# Fitting a Small Helical Binder to a Cupin Surface

The target is a cupin type-2 domain-containing protein, a member of a family built around a compact β-barrel. The structures and the binding outcomes described here are all computed; nothing was measured in a laboratory.

Target sequence: MKPINVKEKFKSFKAQWSPHQIAVVDNMQVLLAKLKDEFVWHKHEQEDELFFVQKGTLEMHFRDSIEIVNQGEIIVVPKGVEHCPKTQNGEEVHVLLFEKLDTKHTGNVIDKKTKTHYPKI

The site has three neighboring parts. The first is a greasy patch made by Trp17, Pro19, Ala33, Leu35 and Phe39 of the target. The second is the loop stretch around Val40 and Trp41, with charged Glu38 close by in sequence. The third is a helix carrying Val109, Ile110, Asp111 and Lys113, followed by Thr114.

The binder is an 88-residue minibinder.

Starting binder sequence: VYMISEEELDEPSARVFALVKEANRLEARGDDARHLEVRARVLREAEALLDRGDHDEDVAPFLILLPPKPGGAPSPDYDRLVARVLAR

Predicted starting complex, target first:
């Protein structure tokens, strides 16, 4: 086994909102993503999701609150909790994600028609 | 994680995703009338993507992001698109 340099892995892709897998740990995966502006409100019915801010400041919106996650901090979004990740002032924010490998169905089989494999780097 | 990279979509799909984001913002603001109007447009444009062929992988996550509200009015256009995506 070899160490993975997270900063160097971020240099290997440019696309925003495009998670890239850097490791698998048991039934969990480690993803890197670059975030800018805002995504959409969503939730995961079956999976908790950990965000670990590597660069910049993440603004995690929940229906009832906003949590500011600074570089070096984590936030865990529990399953079933609606959230919308945002960034401020046009800043590109780098996050490490930790979540289950298996994506479970969310109410019907339509999830099977979505792309479930992330680029490996 | 459900992330969609707009820059990785082709132009027709990226235009529909922009409407998905607008409908999502309108719902979050509580502007239900405008939300339903934009959502109806998303459903029409998503169907046009399916009609072009080879866009079911783009359309499926759009449908996941704009489900009908629980207890709301029936959405036969949504149900039809779900059925088309599942048949592919």
């Amino acid at each position: 086994m070899k160490p993975i340099n997270v900063k160097e892995k971020f240099k290997s892709f440019k696309a925003q909102w495009s998670p890239h897998q850097i490791a698998v740990v048991d039934n969990m995966q480690v993803l890197l993503a670059k975030l800018k502006d805002e995504f959409v409100w969503h939730k995961h019915e079956q999976e908790d999701e950990l965000f670990f801010v590597q660069k910049g400041t993440l603004e995690m919106h929940f229906r009832d609150s906003i949590e500011i996650v600074n570089q070096g901090e984590i936030i865990v979004v529990p399953k079933g909790v609606e959230h919308c990740p945002k960034t401020q002032n046009g800043e590109e924010v780098h996050v490490l994600l930790f979540e289950k490998l298996d994506t479970k169905h969310t109410g019907n089989v339509i999830d099977k028609k979505t792309k479930t494999h992330y680029p490996k780097i | 994680v459900y992330m969609i990279s707009e820059e990785e979509l082709d132009e027709p799909s990226a235009r529909v995703f922009a409407l998905v984001k607008e409908a999502n913002r309108l719902e979050a603001r509580g502007d239900d009338a405008r939300h339903l109007e934009v959502r109806a447009r998303v459903l029409r444009e998503a169907e046009a993507l399916l009609d072009r062929g080879d866009h079911d992988e783009d359309v499926a996550p759009f449908l996941i992001l704009l489900p009908p509200k629980p207890g709301g009015a029936p959405s036969p256009d949504y149900d039809r698109l779900v059925a088309r995506v599942l048949a592919r």

Its N-terminal loop lies on the greasy patch, with Met3 touching Trp17, Pro19, Ala33 and Leu35. Helix 1 faces Val40 and Trp41, where the side chain of Asn24 hydrogen-bonds to the backbone of Trp41. Helices 3 and 4 cover the target's helix. Each trial below changes one binder residue in the running best, which at first is this starting design.

## Trial 1: L86M

With L86M, the overall complex is predicted to be just as tightly bound, so the running best stays as it is. Leu86 sits on the binder's helix 4, against Val109 and Ile110 of the target. Met86 keeps Val109, gives up Ile110 and touches Lys113 instead. Both side chains are hydrophobic and similar in size, which probably explains why the swap matters so little.

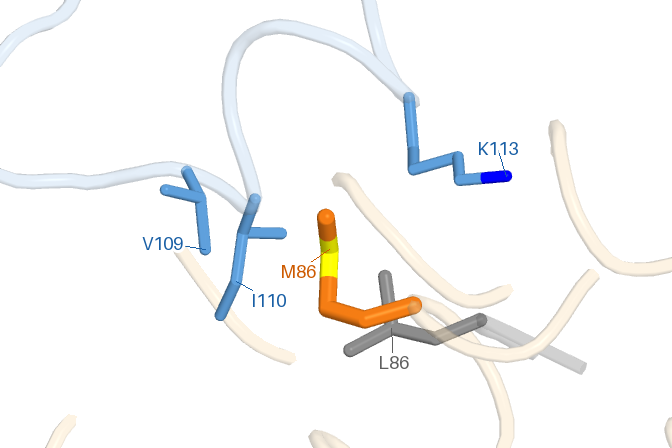
L86M on the binder, old side chain gray and new one orange, with target residues Val109, Ile110 and Lys113 in blue. Here and below, any dashes link polar atoms that lie close in one sampled model; the text counts only contacts that most of the models share.

## Trial 2: N24M

Once N24M is in the sequence, affinity is expected to be much lower, and the mutation is dropped. Asn24, on helix 1, rests on the target's Val40 and Trp41 and hydrogen-bonds to the backbone of Trp41. For the Met24 variant the model gives no placement it can trust, so there are no new contacts to read. One likely factor is that methionine's side chain cannot replace the hydrogen bond asparagine makes here.

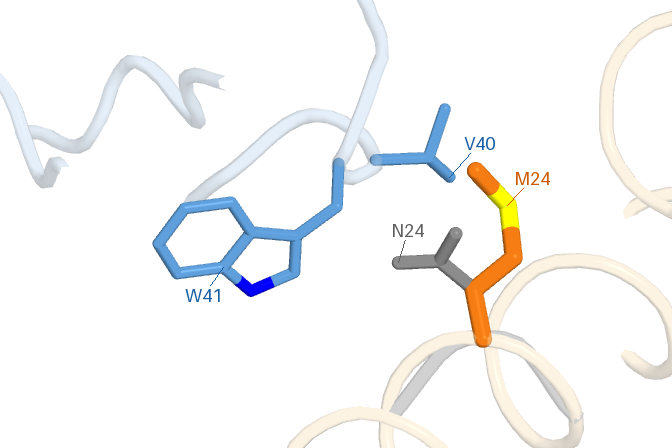
N24M, with the variant laid onto the earlier design's pose, beside target residues Val40 and Trp41.

## Trial 3: A60Y

Judged against the running best, the A60Y variant's hold on the target is predicted to be far looser, and Ala60 stays. This small residue on helix 3 touches Lys113 and Thr114 of the target. Here too the model offers no trustworthy arrangement of the variant. Tyrosine is much larger than alanine, so crowding is a reasonable suspicion, though no contacts are available to confirm it.

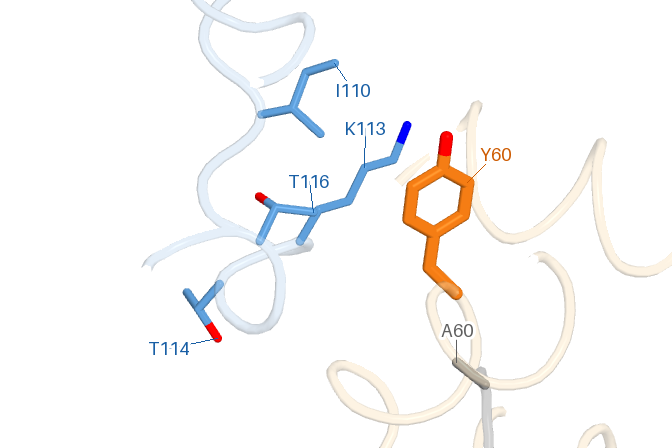
A60Y, with target residues Ile110, Lys113, Thr114 and Thr116.

## Trial 4: M3F

With M3F, the overall complex is predicted to be more tightly bound, and the mutation is carried forward. Met3 lies in the N-terminal loop against Trp17, Pro19, Ala33 and Leu35 of the target. Phe3 keeps all four and adds Phe39, Phe51 and Pro85. A larger, aromatic side chain probably suits this hydrophobic pocket better. Elsewhere, the binder's Leu65 gains contact with His42, and its Val85 with Ile110.

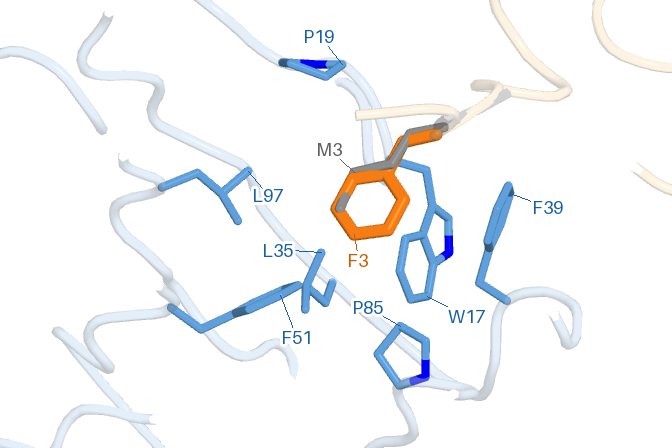
M3F, with target residues Trp17, Pro19, Leu35, Phe39, Phe51, Pro85 and Leu97.

## Trial 5: I4V

Once I4V is in the sequence, affinity is expected to be essentially unchanged, so the running best keeps Ile4. This residue follows Phe3 in the loop and touches the target's Phe39. Val4 touches Phe39 as well. Valine is only slightly smaller than isoleucine and just as hydrophobic, which fits the flat result.

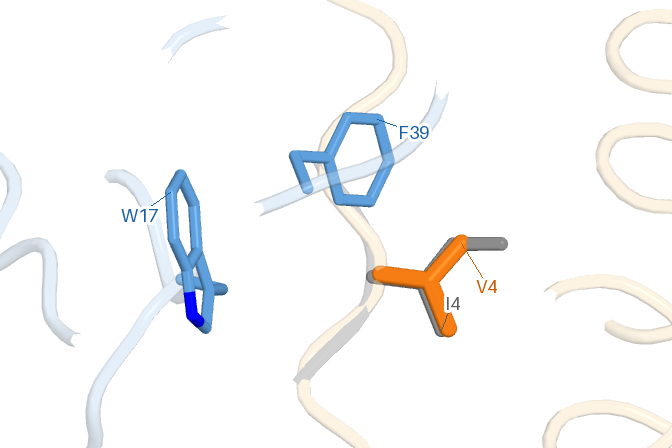
I4V, with target residues Trp17 and Phe39.

## Trial 6: N24S

Judged against the running best, the N24S variant's hold on the target is predicted to be firmer, and Ser24 is carried forward. Asn24 touches Val40 and Trp41 and hydrogen-bonds to the backbone of Trp41. Ser24 keeps that hydrogen bond and the contact with Val40, but no longer packs against Trp41. Nearby on the binder, Val20 now reaches Val40 and Arg25 reaches Glu38, while Pro61 loses Thr114. Serine is smaller yet still polar, which may let the helix sit better without losing the bond.

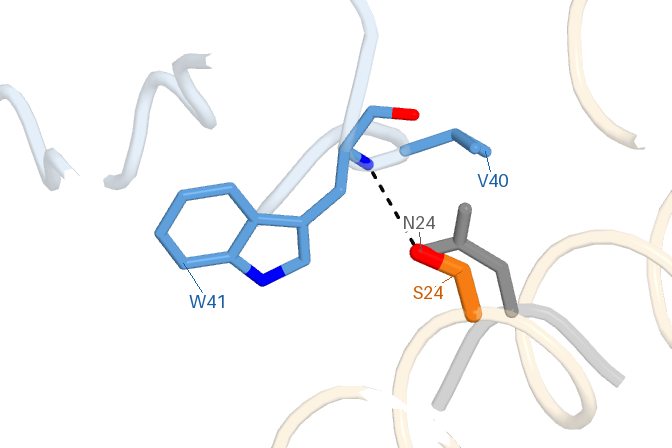
N24S, with target residues Val40 and Trp41.

## Trial 7: I4V

With I4V, tried again now that Ser24 is in place, the overall complex is predicted to be just as tightly bound, and Ile4 stays. Ile4 touches Phe39 of the target; Val4 makes only marginal contact with Phe39 and Trp17. That the weaker contact costs nothing suggests this position contributes little through its own side chain, provided the residue stays hydrophobic and modest in size.

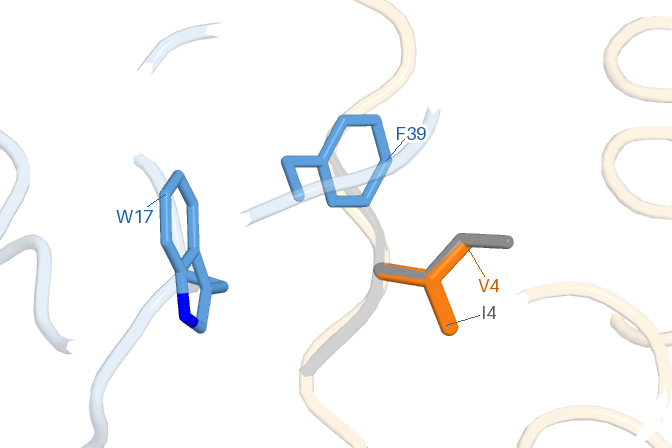
I4V in the Ser24 background, with target residues Trp17 and Phe39.

## Trial 8: I4E

Once I4E is in the sequence, affinity is expected to be much lower, and the mutation is set aside. Ile4's contact with the target's Phe39 shrinks to a light brush of Glu4 against Phe39 and Trp17. Glu7 also loses its hydrogen bond to the backbone of Gln16. The variant does gain contacts, including a salt bridge from the binder's Glu27 to Arg63, but they do not rescue it. A negative charge is probably a poor match for these aromatic neighbors.

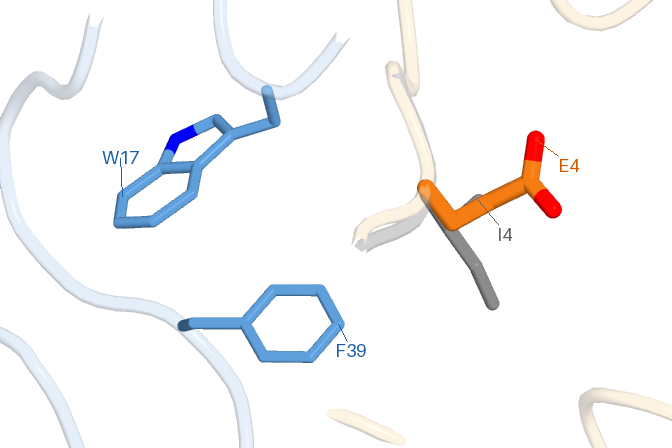
I4E, with target residues Trp17 and Phe39.

## Trial 9: F3I

Judged against the running best, the F3I variant's hold on the target is predicted to be far looser, so Phe3 remains. Phe3 spans Trp17, Pro19, Ala33, Leu35, Phe39, Phe51 and Pro85 of the target. Ile3 keeps only Trp17, Pro19 and Phe39. Isoleucine is hydrophobic too, so the likely shortfall is size: it leaves much of the pocket untouched.

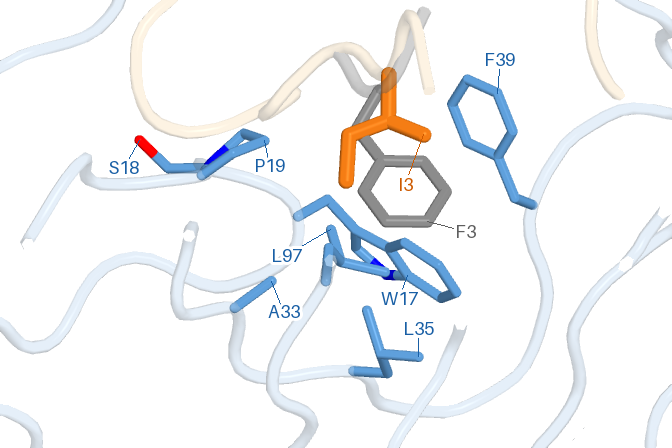
F3I, with target residues Trp17, Ser18, Pro19, Ala33, Leu35, Phe39 and Leu97.

## Trial 10: S24G

With S24G, the overall complex is predicted to be more loosely bound, and Ser24 is kept. Ser24 touches the target's Val40 and hydrogen-bonds to the backbone of Trp41. Glycine has no side chain to do either, and Gly24 only grazes Trp41. The neighboring contacts of Val20 with Val40 and of Arg25 with Glu38 vanish as well. The lost hydrogen bond is a likely part of the cost.

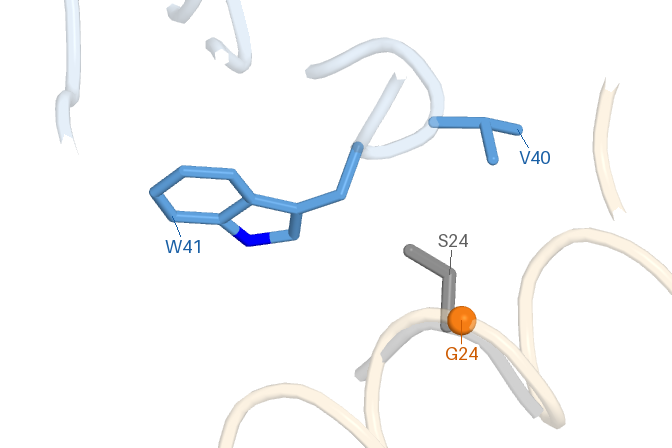
S24G, with target residues Val40 and Trp41.

## Trial 11: F3A

Once F3A is in the sequence, affinity is expected to be much lower, and the running best is unchanged. Of the seven target residues Phe3 touches, Ala3 keeps only Trp17 and Pro19. The binder's Glu7 also loses its hydrogen bond to the backbone of Gln16. As with isoleucine, the side chain is probably too small to fill the pocket.

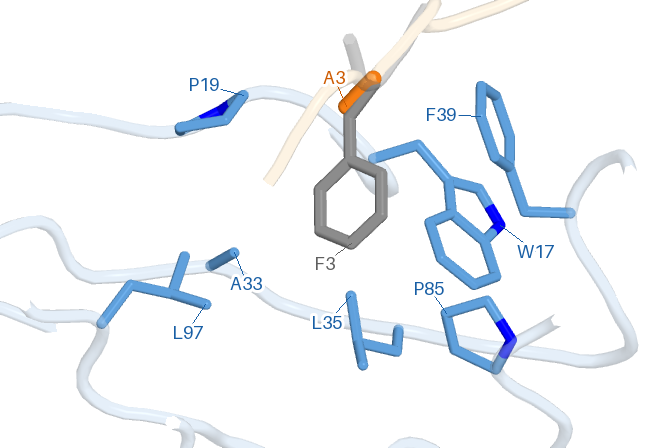
F3A, with target residues Trp17, Pro19, Ala33, Leu35, Phe39, Pro85 and Leu97.

## Trial 12: I4W

Judged against the running best, the I4W variant's hold on the target is predicted to be far looser, and Ile4 stays. Trp4 leaves Phe39 of the target and lies against Thr114 instead. Tryptophan is hydrophobic, so greasiness alone is not enough here; its bulk is the probable problem. A new hydrogen bond from the backbone of the binder's Val1 to Glu49 does not make up the difference.

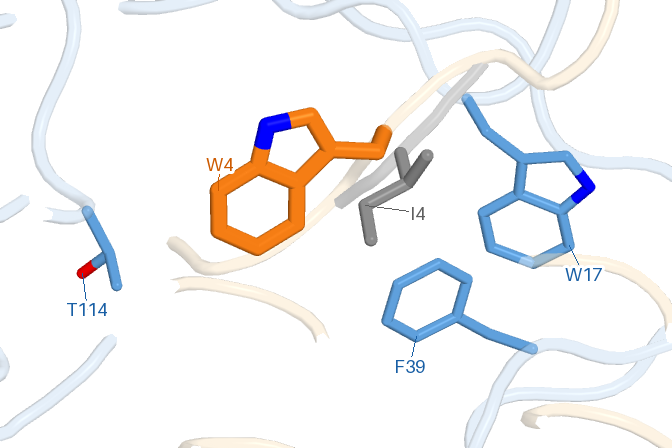
I4W, with target residues Trp17, Phe39 and Thr114.

## Trial 13: I4L

With I4L, the overall complex is predicted to be just as tightly bound, so nothing is carried forward. Leu4 touches the target's Phe39, as Ile4 does. Around it, the binder's Phe3 gains Leu97 while Glu7 loses its hydrogen bond to the backbone of Gln16. Leucine and isoleucine are equal in size and both hydrophobic, which fits the even result.

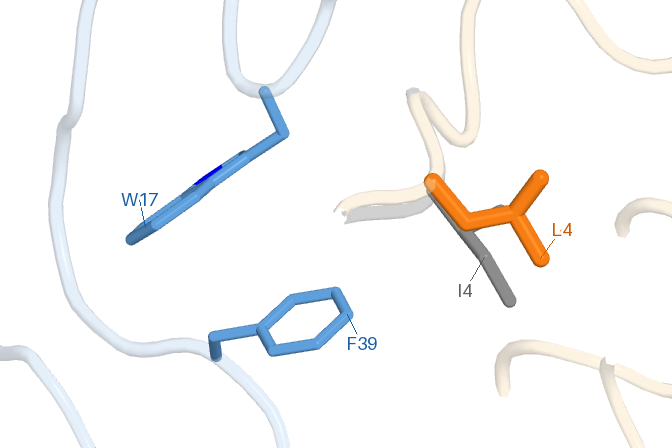
I4L, with target residues Trp17 and Phe39.

## Trial 14: S24Y

Once S24Y is in the sequence, affinity is expected to be much lower, and Ser24 stays. Tyr24 touches both Val40 and Trp41 of the target, more than Ser24 does, but the hydrogen bond to the backbone of Trp41 is gone. The binder's Phe17 and Val20 lose Val40, and Arg25 loses Glu38. The large ring probably disturbs how helix 1 sits.

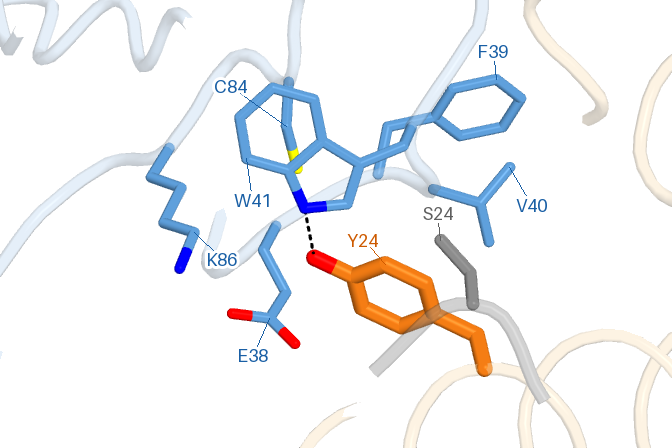
S24Y, with target residues Glu38, Phe39, Val40, Trp41, Cys84 and Lys86.

## Trial 15: V82A

Judged against the running best, the V82A variant's hold on the target is predicted to be firmer, and Ala82 is carried forward. Val82, on helix 4, touches the target's Ile110, and the smaller Ala82 still does. Elsewhere the binder's Tyr2 gains contact with Asp111 and Glu27 gains a salt bridge to Arg63, while Ile4 loses Phe39, and Phe17 and Val20 lose Val40. With gains and losses mixed, the contacts do not clearly explain the improvement.

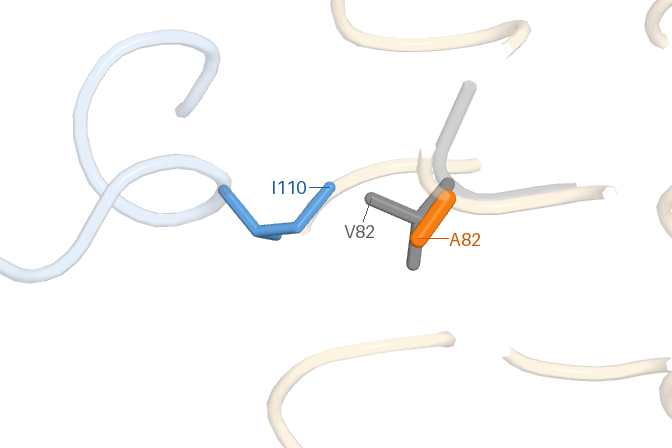
V82A, with target residue Ile110.

## Trial 16: Y2H

With Y2H, the overall complex is predicted to be more loosely bound, and Tyr2 is retained. Tyr2, in the N-terminal loop, touches His42, His44 and Asp111 of the target and hydrogen-bonds to Asp111. His2 keeps the two histidines and hydrogen-bonds to His44, but loses Asp111 altogether. Histidine's smaller side chain may not serve both sides of this spot. Recovered contacts from Ile4, Phe17 and Val20 do not offset the change.

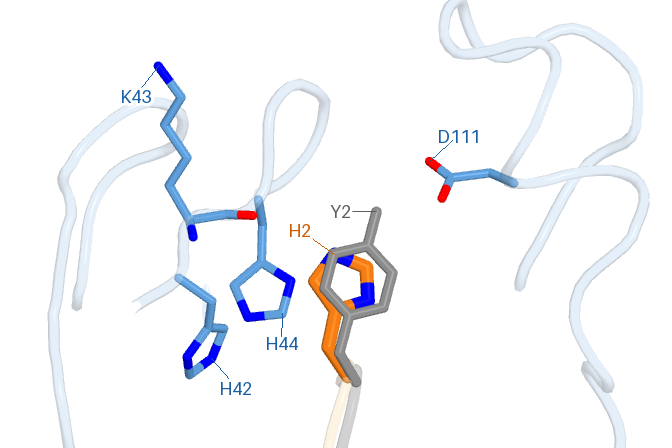
Y2H, with target residues His42, Lys43, His44 and Asp111.

## Trial 17: R25Q

Once R25Q is in the sequence, affinity is expected to be lower, and Arg25 stays. On helix 1, Arg25 forms a salt bridge with the target's Glu38. Gln25 still hydrogen-bonds to Glu38, but it is uncharged, so the attraction between opposite charges is lost. That is a plausible reason for the drop, although the binder's Glu27 also loses its salt bridge to Arg63.

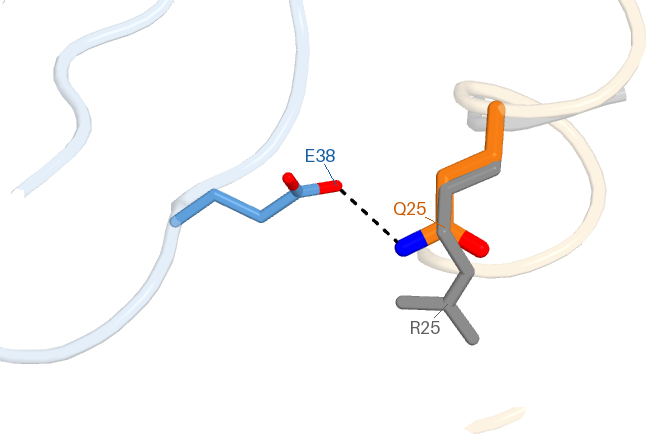
R25Q, with target residue Glu38.

## Trial 18: F3M

Judged against the running best, the F3M variant's hold on the target is predicted to be far looser, and Phe3 stays. This restores the starting residue in a changed background. Met3 keeps Trp17, Pro19, Ala33 and Leu35 of the target but loses Phe39, Phe51, Pro85 and Leu97. The flexible, non-aromatic side chain probably fills the pocket less well. The salt bridge between the binder's Glu27 and Arg63 disappears too.

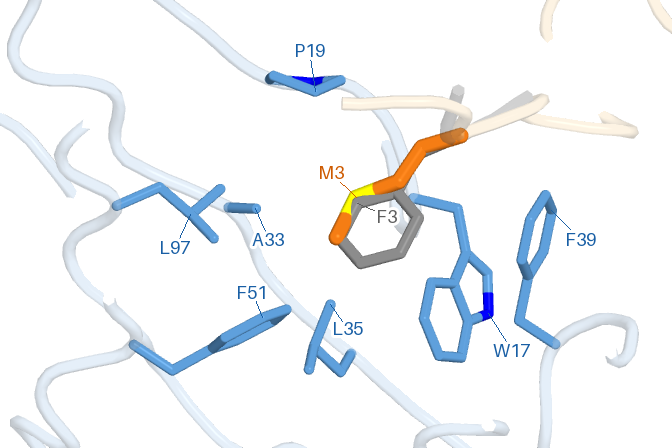
F3M, with target residues Trp17, Pro19, Ala33, Leu35, Phe39, Phe51 and Leu97.

## The Final Design

The overall best carries M3F, N24S and V82A, and its predicted affinity is far higher than that of the starting design.

Final binder sequence: VYFISEEELDEPSARVFALVKEASRLEARGDDARHLEVRARVLREAEALLDRGDHDEDVAPFLILLPPKPGGAPSPDYDRLAARVLAR

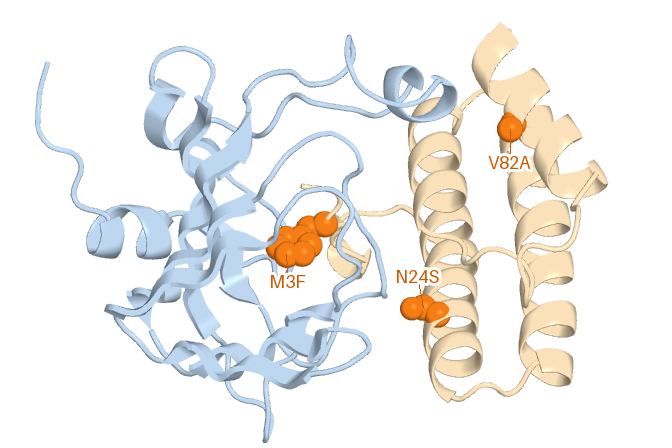
The whole final complex, target pale blue and binder pale orange, with the side chains that differ from the start as orange spheres.

## What This Target Wants from a Binder

The predictions favor a large aromatic side chain at position 3 of the binder, set into the pocket lined by Trp17, Pro19, Ala33, Leu35, Phe39, Phe51, Pro85 and Leu97. Phenylalanine outdoes methionine, isoleucine and alanine there. Next door, position 4 tolerates isoleucine, valine or leucine; a charge or a bulky tryptophan is best avoided.

At position 24, facing Val40 and Trp41, they favor a small polar residue that can hydrogen-bond to the backbone of Trp41. Serine does better than asparagine, which makes the same bond, so compactness seems to matter too. Glycine is worse, and methionine and tyrosine are much worse.

Around these positions, the predictions favor tyrosine over histidine at position 2, near Asp111, and a positively charged arginine at position 25, opposite Glu38. Against the target's helix, they favor alanine over valine at position 82, for reasons the contacts leave open, and accept leucine or methionine at position 86. Position 60 is best kept small, as far as its single test with tyrosine shows.